An exposed strand edge and a helix rich in polar, charged side chains ask different things of a binder. The strand offers backbone hydrogen bonds, while the helix calls for polar partners and a close fit to the hydrophobic groups around it. Both meet at this site on the malonate decarboxylase acyl carrier protein of Pseudomonas fluorescens.

The target: METLSFEFPAGQPGRGRALVGCVGSGDLEVLLEPGQPGKLSIQVQTSVNGSASRWQHLFERLFDGQTPPALLIDIHDFGATPGVVRLRLEQGFEEIGHD

The starting nanobody: EVQLVESGGGLVQPGRSLTLSCAASGFTVDEYSVGWYRQAPGKQRELVALIHKRIIAYADSVKGRFTISRDNAKNSIYLQMNSLRPEDTALYYCAKEVSRGSYSYGPAEFYWGQGTQVTVSS

Backbone model:
């Protein structure tokens, strides 16, 4: 189990909180909360050691060409594939975007 | 040829600061995941910080104390180390990921510098 912290440029803080996904093999749990202006902060607890650059590449592709809202994102990963990670993050962003 | 030359290591007292530098050649630092790993005696090499495009990663143990930065004009990366602790004592390696990156199984492969020693003690 490895704990990693990521930082990415962001806009204004997001509003609201969301919890998506589940703690199970091949899935992940994602908590999203409002963050400080200008910064998206992501903490990943993962069962896959040595994965920091792989997470970097996933986040780069996910946010390519975007300025996301400033959030605190906590991820608890149990070996999710890139597609599952993308799905759960998109679910979380969608939930925060609702009134 | 990929070359990574670290400098800036030394002996410092706990609570003090130190800046490491890595001069890179043979590639452009803004096109790859680049950063710092460290290895203490008897331990495996561990992540300190990586920077790729707009994403910065830190090991949890150094978050808030260490800051990685990149200077594209000098093709160099830096590690600002504040609030140093004895457990930060290690050989610090500059690292460049071999490929430009795709998500894949297994640990990423890196090119390594020779390392610069940081020792934190009274």
């Amino acid at each position: 189990m490895e704990t990693l912290s990521f930082e990415f440029p962001a806009g204004q803080p997001g509003r609201g909180r969301a919890l998506v996904g589940c703690v199970g093999s091949g899935d992940l749990e994602v908590l999203l909360e409002p963050g400080q202006p200008g910064k998206l902060s992501i903490q990943v607890q993962t069962s896959v050691n040595g994965s920091a650059s792989r997470w970097q590449h996933l986040f780069e592709r996910l946010f390519d060409g975007q300025t996301p809202p400033a959030l605190l994102i906590d991820i608890h990963d149990f070996g999710a594939t890139p597609g599952v990670v993308r799905l759960r993050l998109e679910q979380g962003f969608e939930e925060i975007g609702h009134d | 040829e990929v070359q990574l030359v670290e400098s800036g290591g030394g002996l410092v007292q706990p609570g003090r600061s130190l800046t490491l530098s890595c001069a890179a050649s043979g590639f452009t630092v803004d096109e790859y995941s680049v950063g710092w790993y460290r290895q203490a005696p008897g331990k495996q090499r561990e992540l300190v910080a990586l920077i790729h495009k707009r994403i910065i990663a830190y090991a949890d143990s150094v978050k808030g104390r260490f800051t990685i930065s990149r200077d594209n004009a000098k093709n160099s990366i830096y590690l600002q180390m504040n609030s140093l602790r004895p457990e930060d004592t290690a050989l610090y390696y500059c690292a460049k990921e071999v490929s430009r990156g795709s998500y894949s199984y297994g640990p990423a492969e890196f090119y390594w510098g020779q390392g610069t020693q940081v020792t934190v003690s009274s």

Structures and outcomes alike were computed, not measured, with each effect judged by comparing how predicted interfaces scored. Numbering runs sequentially along each chain, not by an antibody scheme.

At the start, the binder's CDR2 paired with the target strand at Ser5 and Glu7 and leaned on the helix around Gln56, while CDR3 reached toward target Arg54 and Pro82. Each trial made swaps in the best design so far, called the reference.

The first trial was H52N+G101S+Y103M. Binder His52 lay against target Gln56, His57 and Glu60, Gly101 grazed His57, and Tyr103 met Pro82. The predicted effect was negative. Asn52 lost His57, Met103 found no stable partner, and binder Lys53 lost its salt bridge to Glu60. The cost could not be pinned on any one swap, and all were dropped.

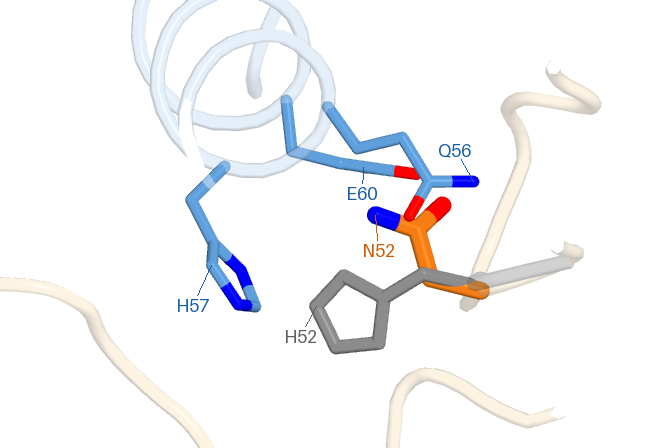
H52N, with the old side chain in gray, the new one in orange, and target Gln56, His57 and Glu60 in blue. In every panel, a dashed line is a polar contact in that particular model; the description keeps to bonds found in a majority of the models.

Next, I55V shortened a CDR2 side chain lodged among target Phe6, Phe8, Gln56 and Phe59. Predicted affinity increased, and this became the reference. Valine kept those neighbors and added target Glu60, which also gained a backbone hydrogen bond with binder Arg54. Removing one carbon may have let the loop settle closer. The Lys53 salt bridge vanished here too, so it seemed dispensable.

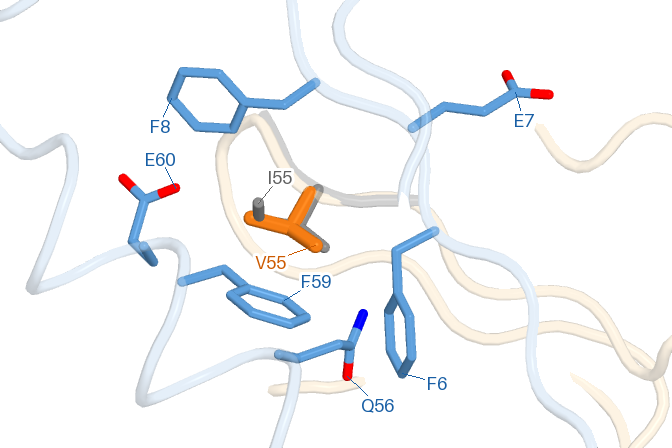
I55V among target Phe6, Phe8, Gln56, Phe59 and Glu60.

In I56Y+A59S+S102Q, binder Ile56 had been paired with target Glu7 through the backbone, while Ala59 and Ser102 only brushed target Thr3 and His57. The computed effect was neutral, and the reference stayed. Tyr56 kept the pairing, which needs no particular side chain, and the other two remained at the fringe.

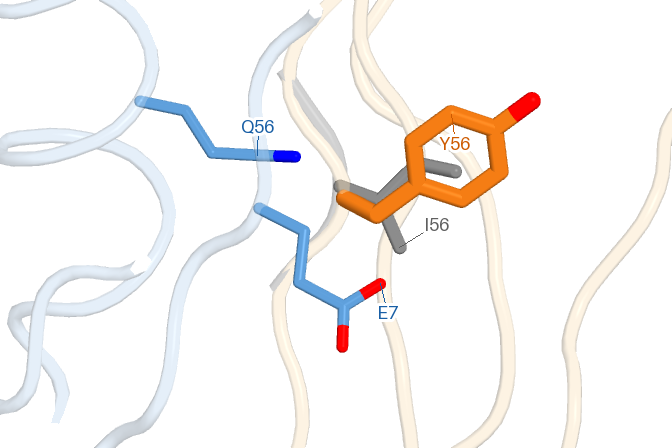
I56Y beside target Glu7 and Gln56.

S102V replaced the CDR3 serine near target His57 on its own. Predicted affinity hardly moved, so the swap was set aside. Valine only skimmed target Arg54 and His57. Elsewhere, binder Glu97 gained a salt bridge to that arginine and Val55 lost target Phe6, changes that may have offset each other.

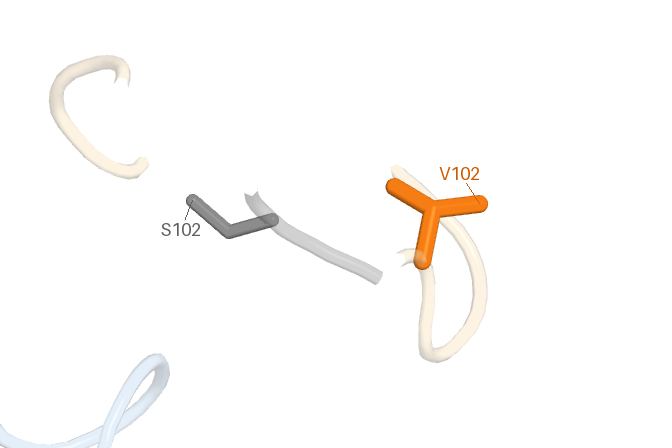
S102V, with the old binder laid onto the new pose.

L50H+I56R changed two CDR2 residues: Leu50, which rested on target Ala52 and Ser53 and made a backbone hydrogen bond to Gln56, and Ile56, paired with target Glu7. The result was a far poorer predicted binder and was discarded. Arg56 preserved the pairing, but His50 kept only a faint contact with Gln56. A polar ring may have fitted the leucine's place badly, though the arginine could also have contributed.

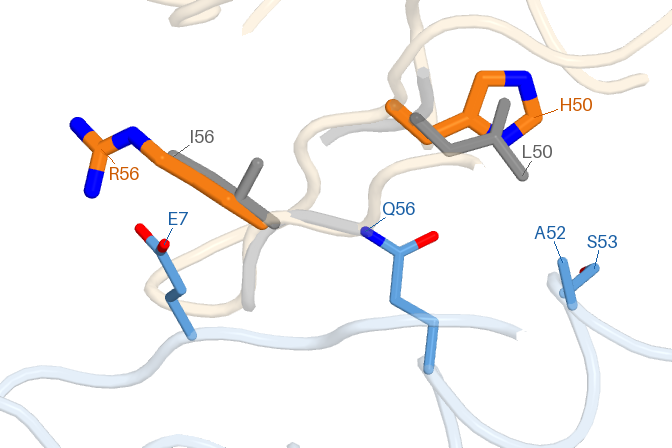
L50H+I56R with target Glu7, Ala52, Ser53 and Gln56.

Then came H52Y+I56L+S104D. In the reference, His52 touched target Gln56 and His57, Ile56 paired with Glu7, and Ser104 lay just within reach of target Arg54. The combination was computed to be favorable, and all three were carried forward. Tyr52 extended along the helix to Glu60, Leu56 kept the pairing, and Asp104 made a backbone hydrogen bond to the arginine. Broader helix coverage or an acid near a positive charge could have helped, but the trial did not separate them.

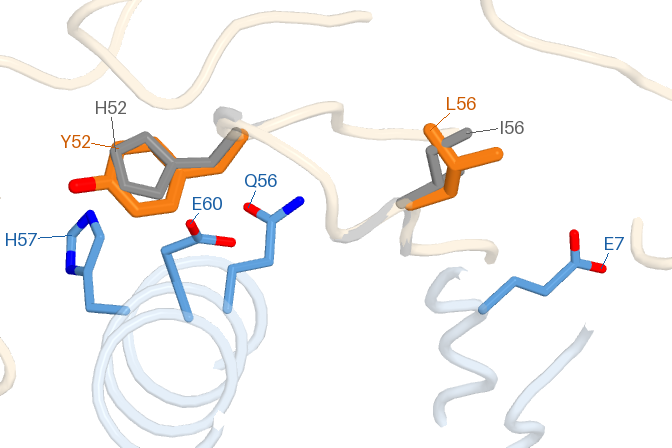
H52Y+I56L with target Glu7, Gln56, His57 and Glu60.

L56N+G101N+S102D altered the strand-pairing Leu56, the Gly101 that skirted target His57 and Arg61, and Ser102, now linked to His57 by a backbone hydrogen bond. By the model, binding was about equally likely, and the reference stood. Asn56 stayed paired, Asn101 engaged target Arg54, and Asp102 formed a salt bridge with Arg61. Such exposed polar contacts may only have repaid the cost of shedding water.

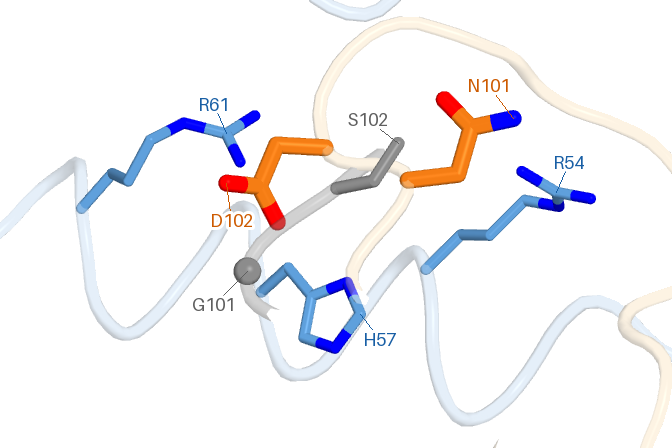
G101N+S102D near target Arg54, His57 and Arg61.

L50V+P107L replaced binder Leu50, which sat against target Ser53, and CDR3's Pro107, which sat against target Gly50. Predicted affinity decreased, and neither swap was kept. Val50 held its backbone bond but leaned on target Gln56 instead of Ser53, while Leu107 made no lasting contact. Either loss could have mattered.

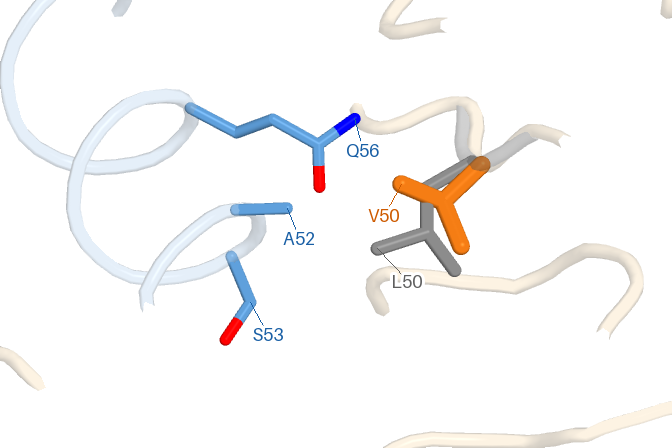
L50V with target Ala52, Ser53 and Gln56.

R54Y+E97L removed two charges. The binder's Arg54 had lain over target Phe8 and Pro9, formed a salt bridge with Glu60 and hydrogen-bonded to the backbone of Phe63 and Gln66. Its Glu97 had bonded to target Ser53 and His57. The pair was computed to be unfavorable and was dropped. Tyr54 retained only the contacts with Phe8 and Pro9, and Leu97 scarcely reached Ser53. Lost polar bonds were the likely cause, with each swap's share unknown.

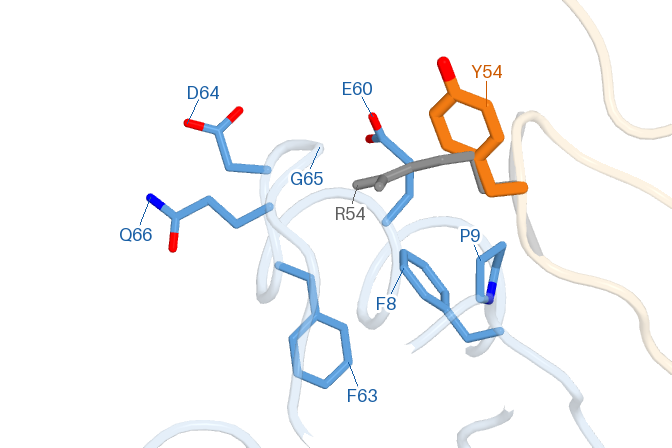
R54Y with target Phe8, Pro9, Glu60, Phe63 and Gln66.

Y52S took away the binder ring spanning target Gln56, His57 and Glu60. The predicted effect was neutral, so tyrosine stayed. Serine gave up His57 but hydrogen-bonded to Glu60, as did the neighboring binder backbone. Polar bonds apparently could stand in for the ring's bulk.

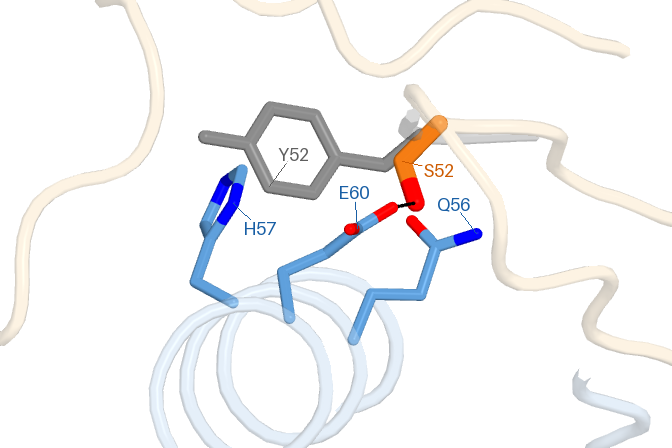
Y52S against target Gln56, His57 and Glu60.

L56Y+S102Y put rings at two binder positions that had made backbone hydrogen bonds, to target Glu7 and His57 respectively. Predicted affinity was about the same, leaving the reference in place. Tyr56 paired as before, and Tyr102 reached target Arg54 and Pro82. The contacts did not explain why that added reach brought no gain.

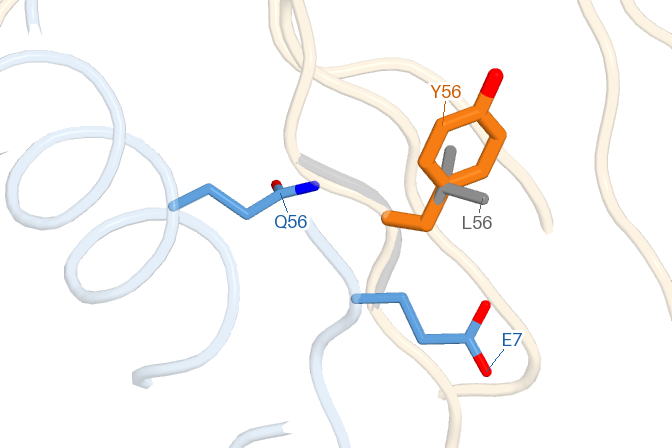
L56Y beside target Glu7 and Gln56.

L50V was then tried alone, again shortening the leucine on target Ser53. This design was less likely to bind, by the model, and was rejected. Valine once more traded Ser53 for Gln56. With the swap isolated, leucine's longer reach toward that end of the helix looked like the useful feature.

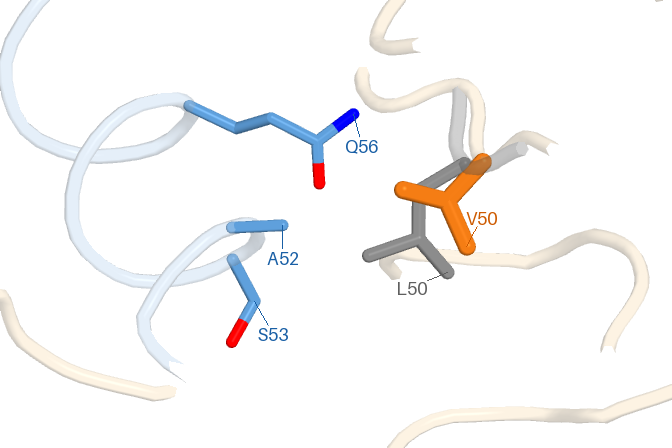
L50V near target Ala52, Ser53 and Gln56.

Y103I exchanged the CDR3 ring lying on target Arg61 and Pro82 for a branched aliphatic chain. It was a comparable predicted binder and was not adopted. Isoleucine kept both partners and added target His57 and Leu58, so touching more residues did not in itself help.

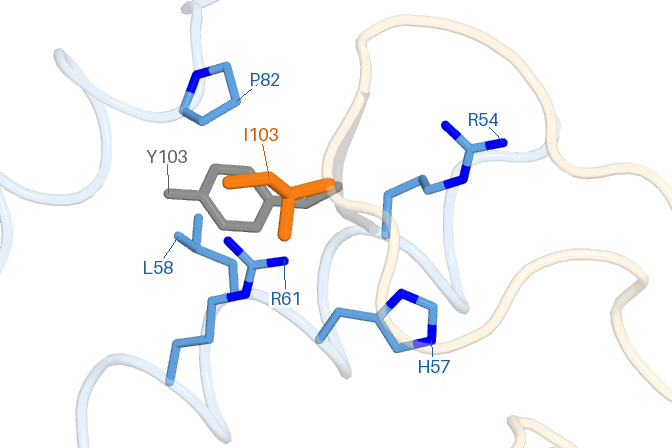
Y103I among target His57, Leu58, Arg61 and Pro82.

Y103G removed that same side chain from target Arg61 and Pro82 altogether. The computed effect was again neutral, and the reference held. Glycine only grazed Pro82, while binder Glu97 and Asp104 gained contacts with target Arg54. Either the ring contributed little or its neighbors compensated.

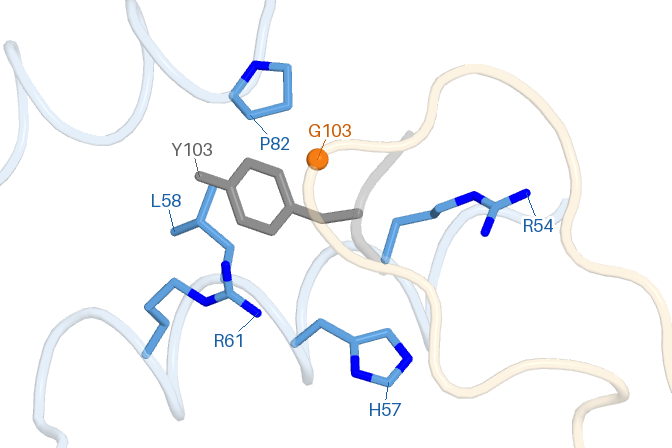
Y103G with target Arg54, Arg61 and Pro82.

In S102V+Y105L, binder Ser102 had made a backbone hydrogen bond to target His57, and Tyr105 had made one to target Arg54 while resting on Gly79 and Ala80. The predicted effect was positive, giving a new reference. Leu105 nestled among target Arg54, Trp55, Leu58 and Pro82. Val102 also met the arginine, and binder Glu97 and Asp104 formed salt bridges with it. Since S102V had been neutral earlier, leucine's fit in this largely hydrophobic patch was the likelier cause, though it was never tested alone.

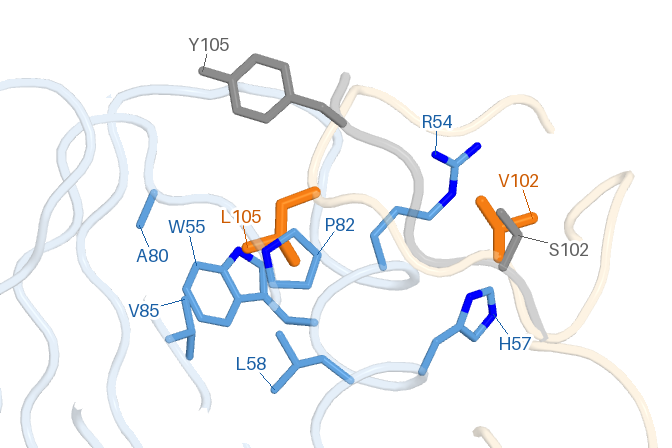
S102V+Y105L with target Arg54, Trp55, His57, Leu58 and Pro82.

Y58N+Y103D replaced binder Tyr58, paired through its backbone with target Ser5, and Tyr103, now against target Leu58, Arg61 and Pro82. Predicted affinity was essentially unchanged, and both tyrosines stayed. Asn58 kept the pairing, while Asp103 lost Leu58 and gained salt bridges to target Arg61 and Arg86, perhaps an even trade.

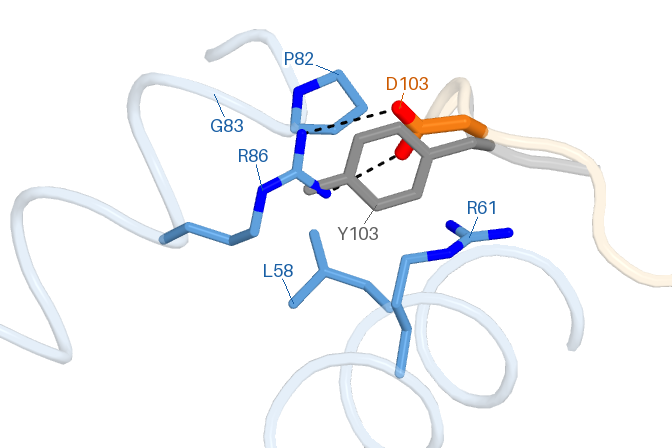
Y103D with target Leu58, Arg61, Pro82 and Arg86.

The best design overall carried H52Y+I55V+I56L+S102V+S104D+Y105L. It was a far better predicted binder than the start, with a confidently modelled interface.

Its sequence: EVQLVESGGGLVQPGRSLTLSCAASGFTVDEYSVGWYRQAPGKQRELVALIYKRVLAYADSVKGRFTISRDNAKNSIYLQMNSLRPEDTALYYCAKEVSRGVYDLGPAEFYWGQGTQVTVSS

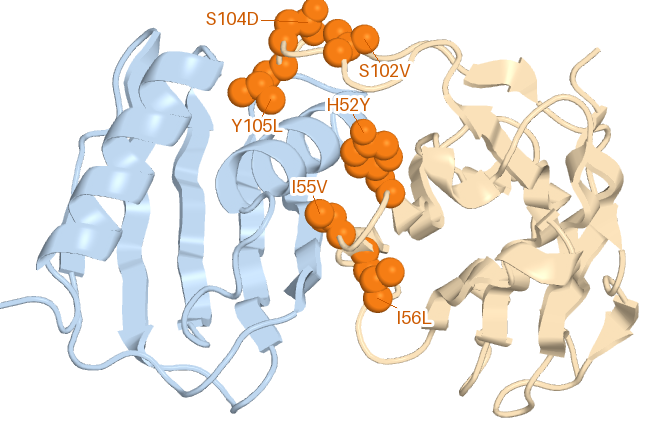
The final complex, with the target in pale blue, the binder in pale orange and the changed side chains as orange spheres.

For this target, the predictions favored a CDR2 paired with the strand edge, with leucine at binder position 50 reaching target Ser53 and a compact valine at 55 among the target's phenylalanines. On the weaker evidence of combined swaps, they also favored keeping the polar bonds of binder Arg54 and Glu97, placing leucine at 105 beside target Trp55 and Leu58, and flanking target Arg54 with acids.

Binder positions 56, 102 and 103 accepted varied side chains, and 52 took tyrosine or serine. Extra salt bridges to target Arg61 brought no predicted gain. The changes to avoid, by the model, were shortening Leu50, probably making it polar, and replacing binder Arg54 and Glu97 together with uncharged, more hydrophobic residues.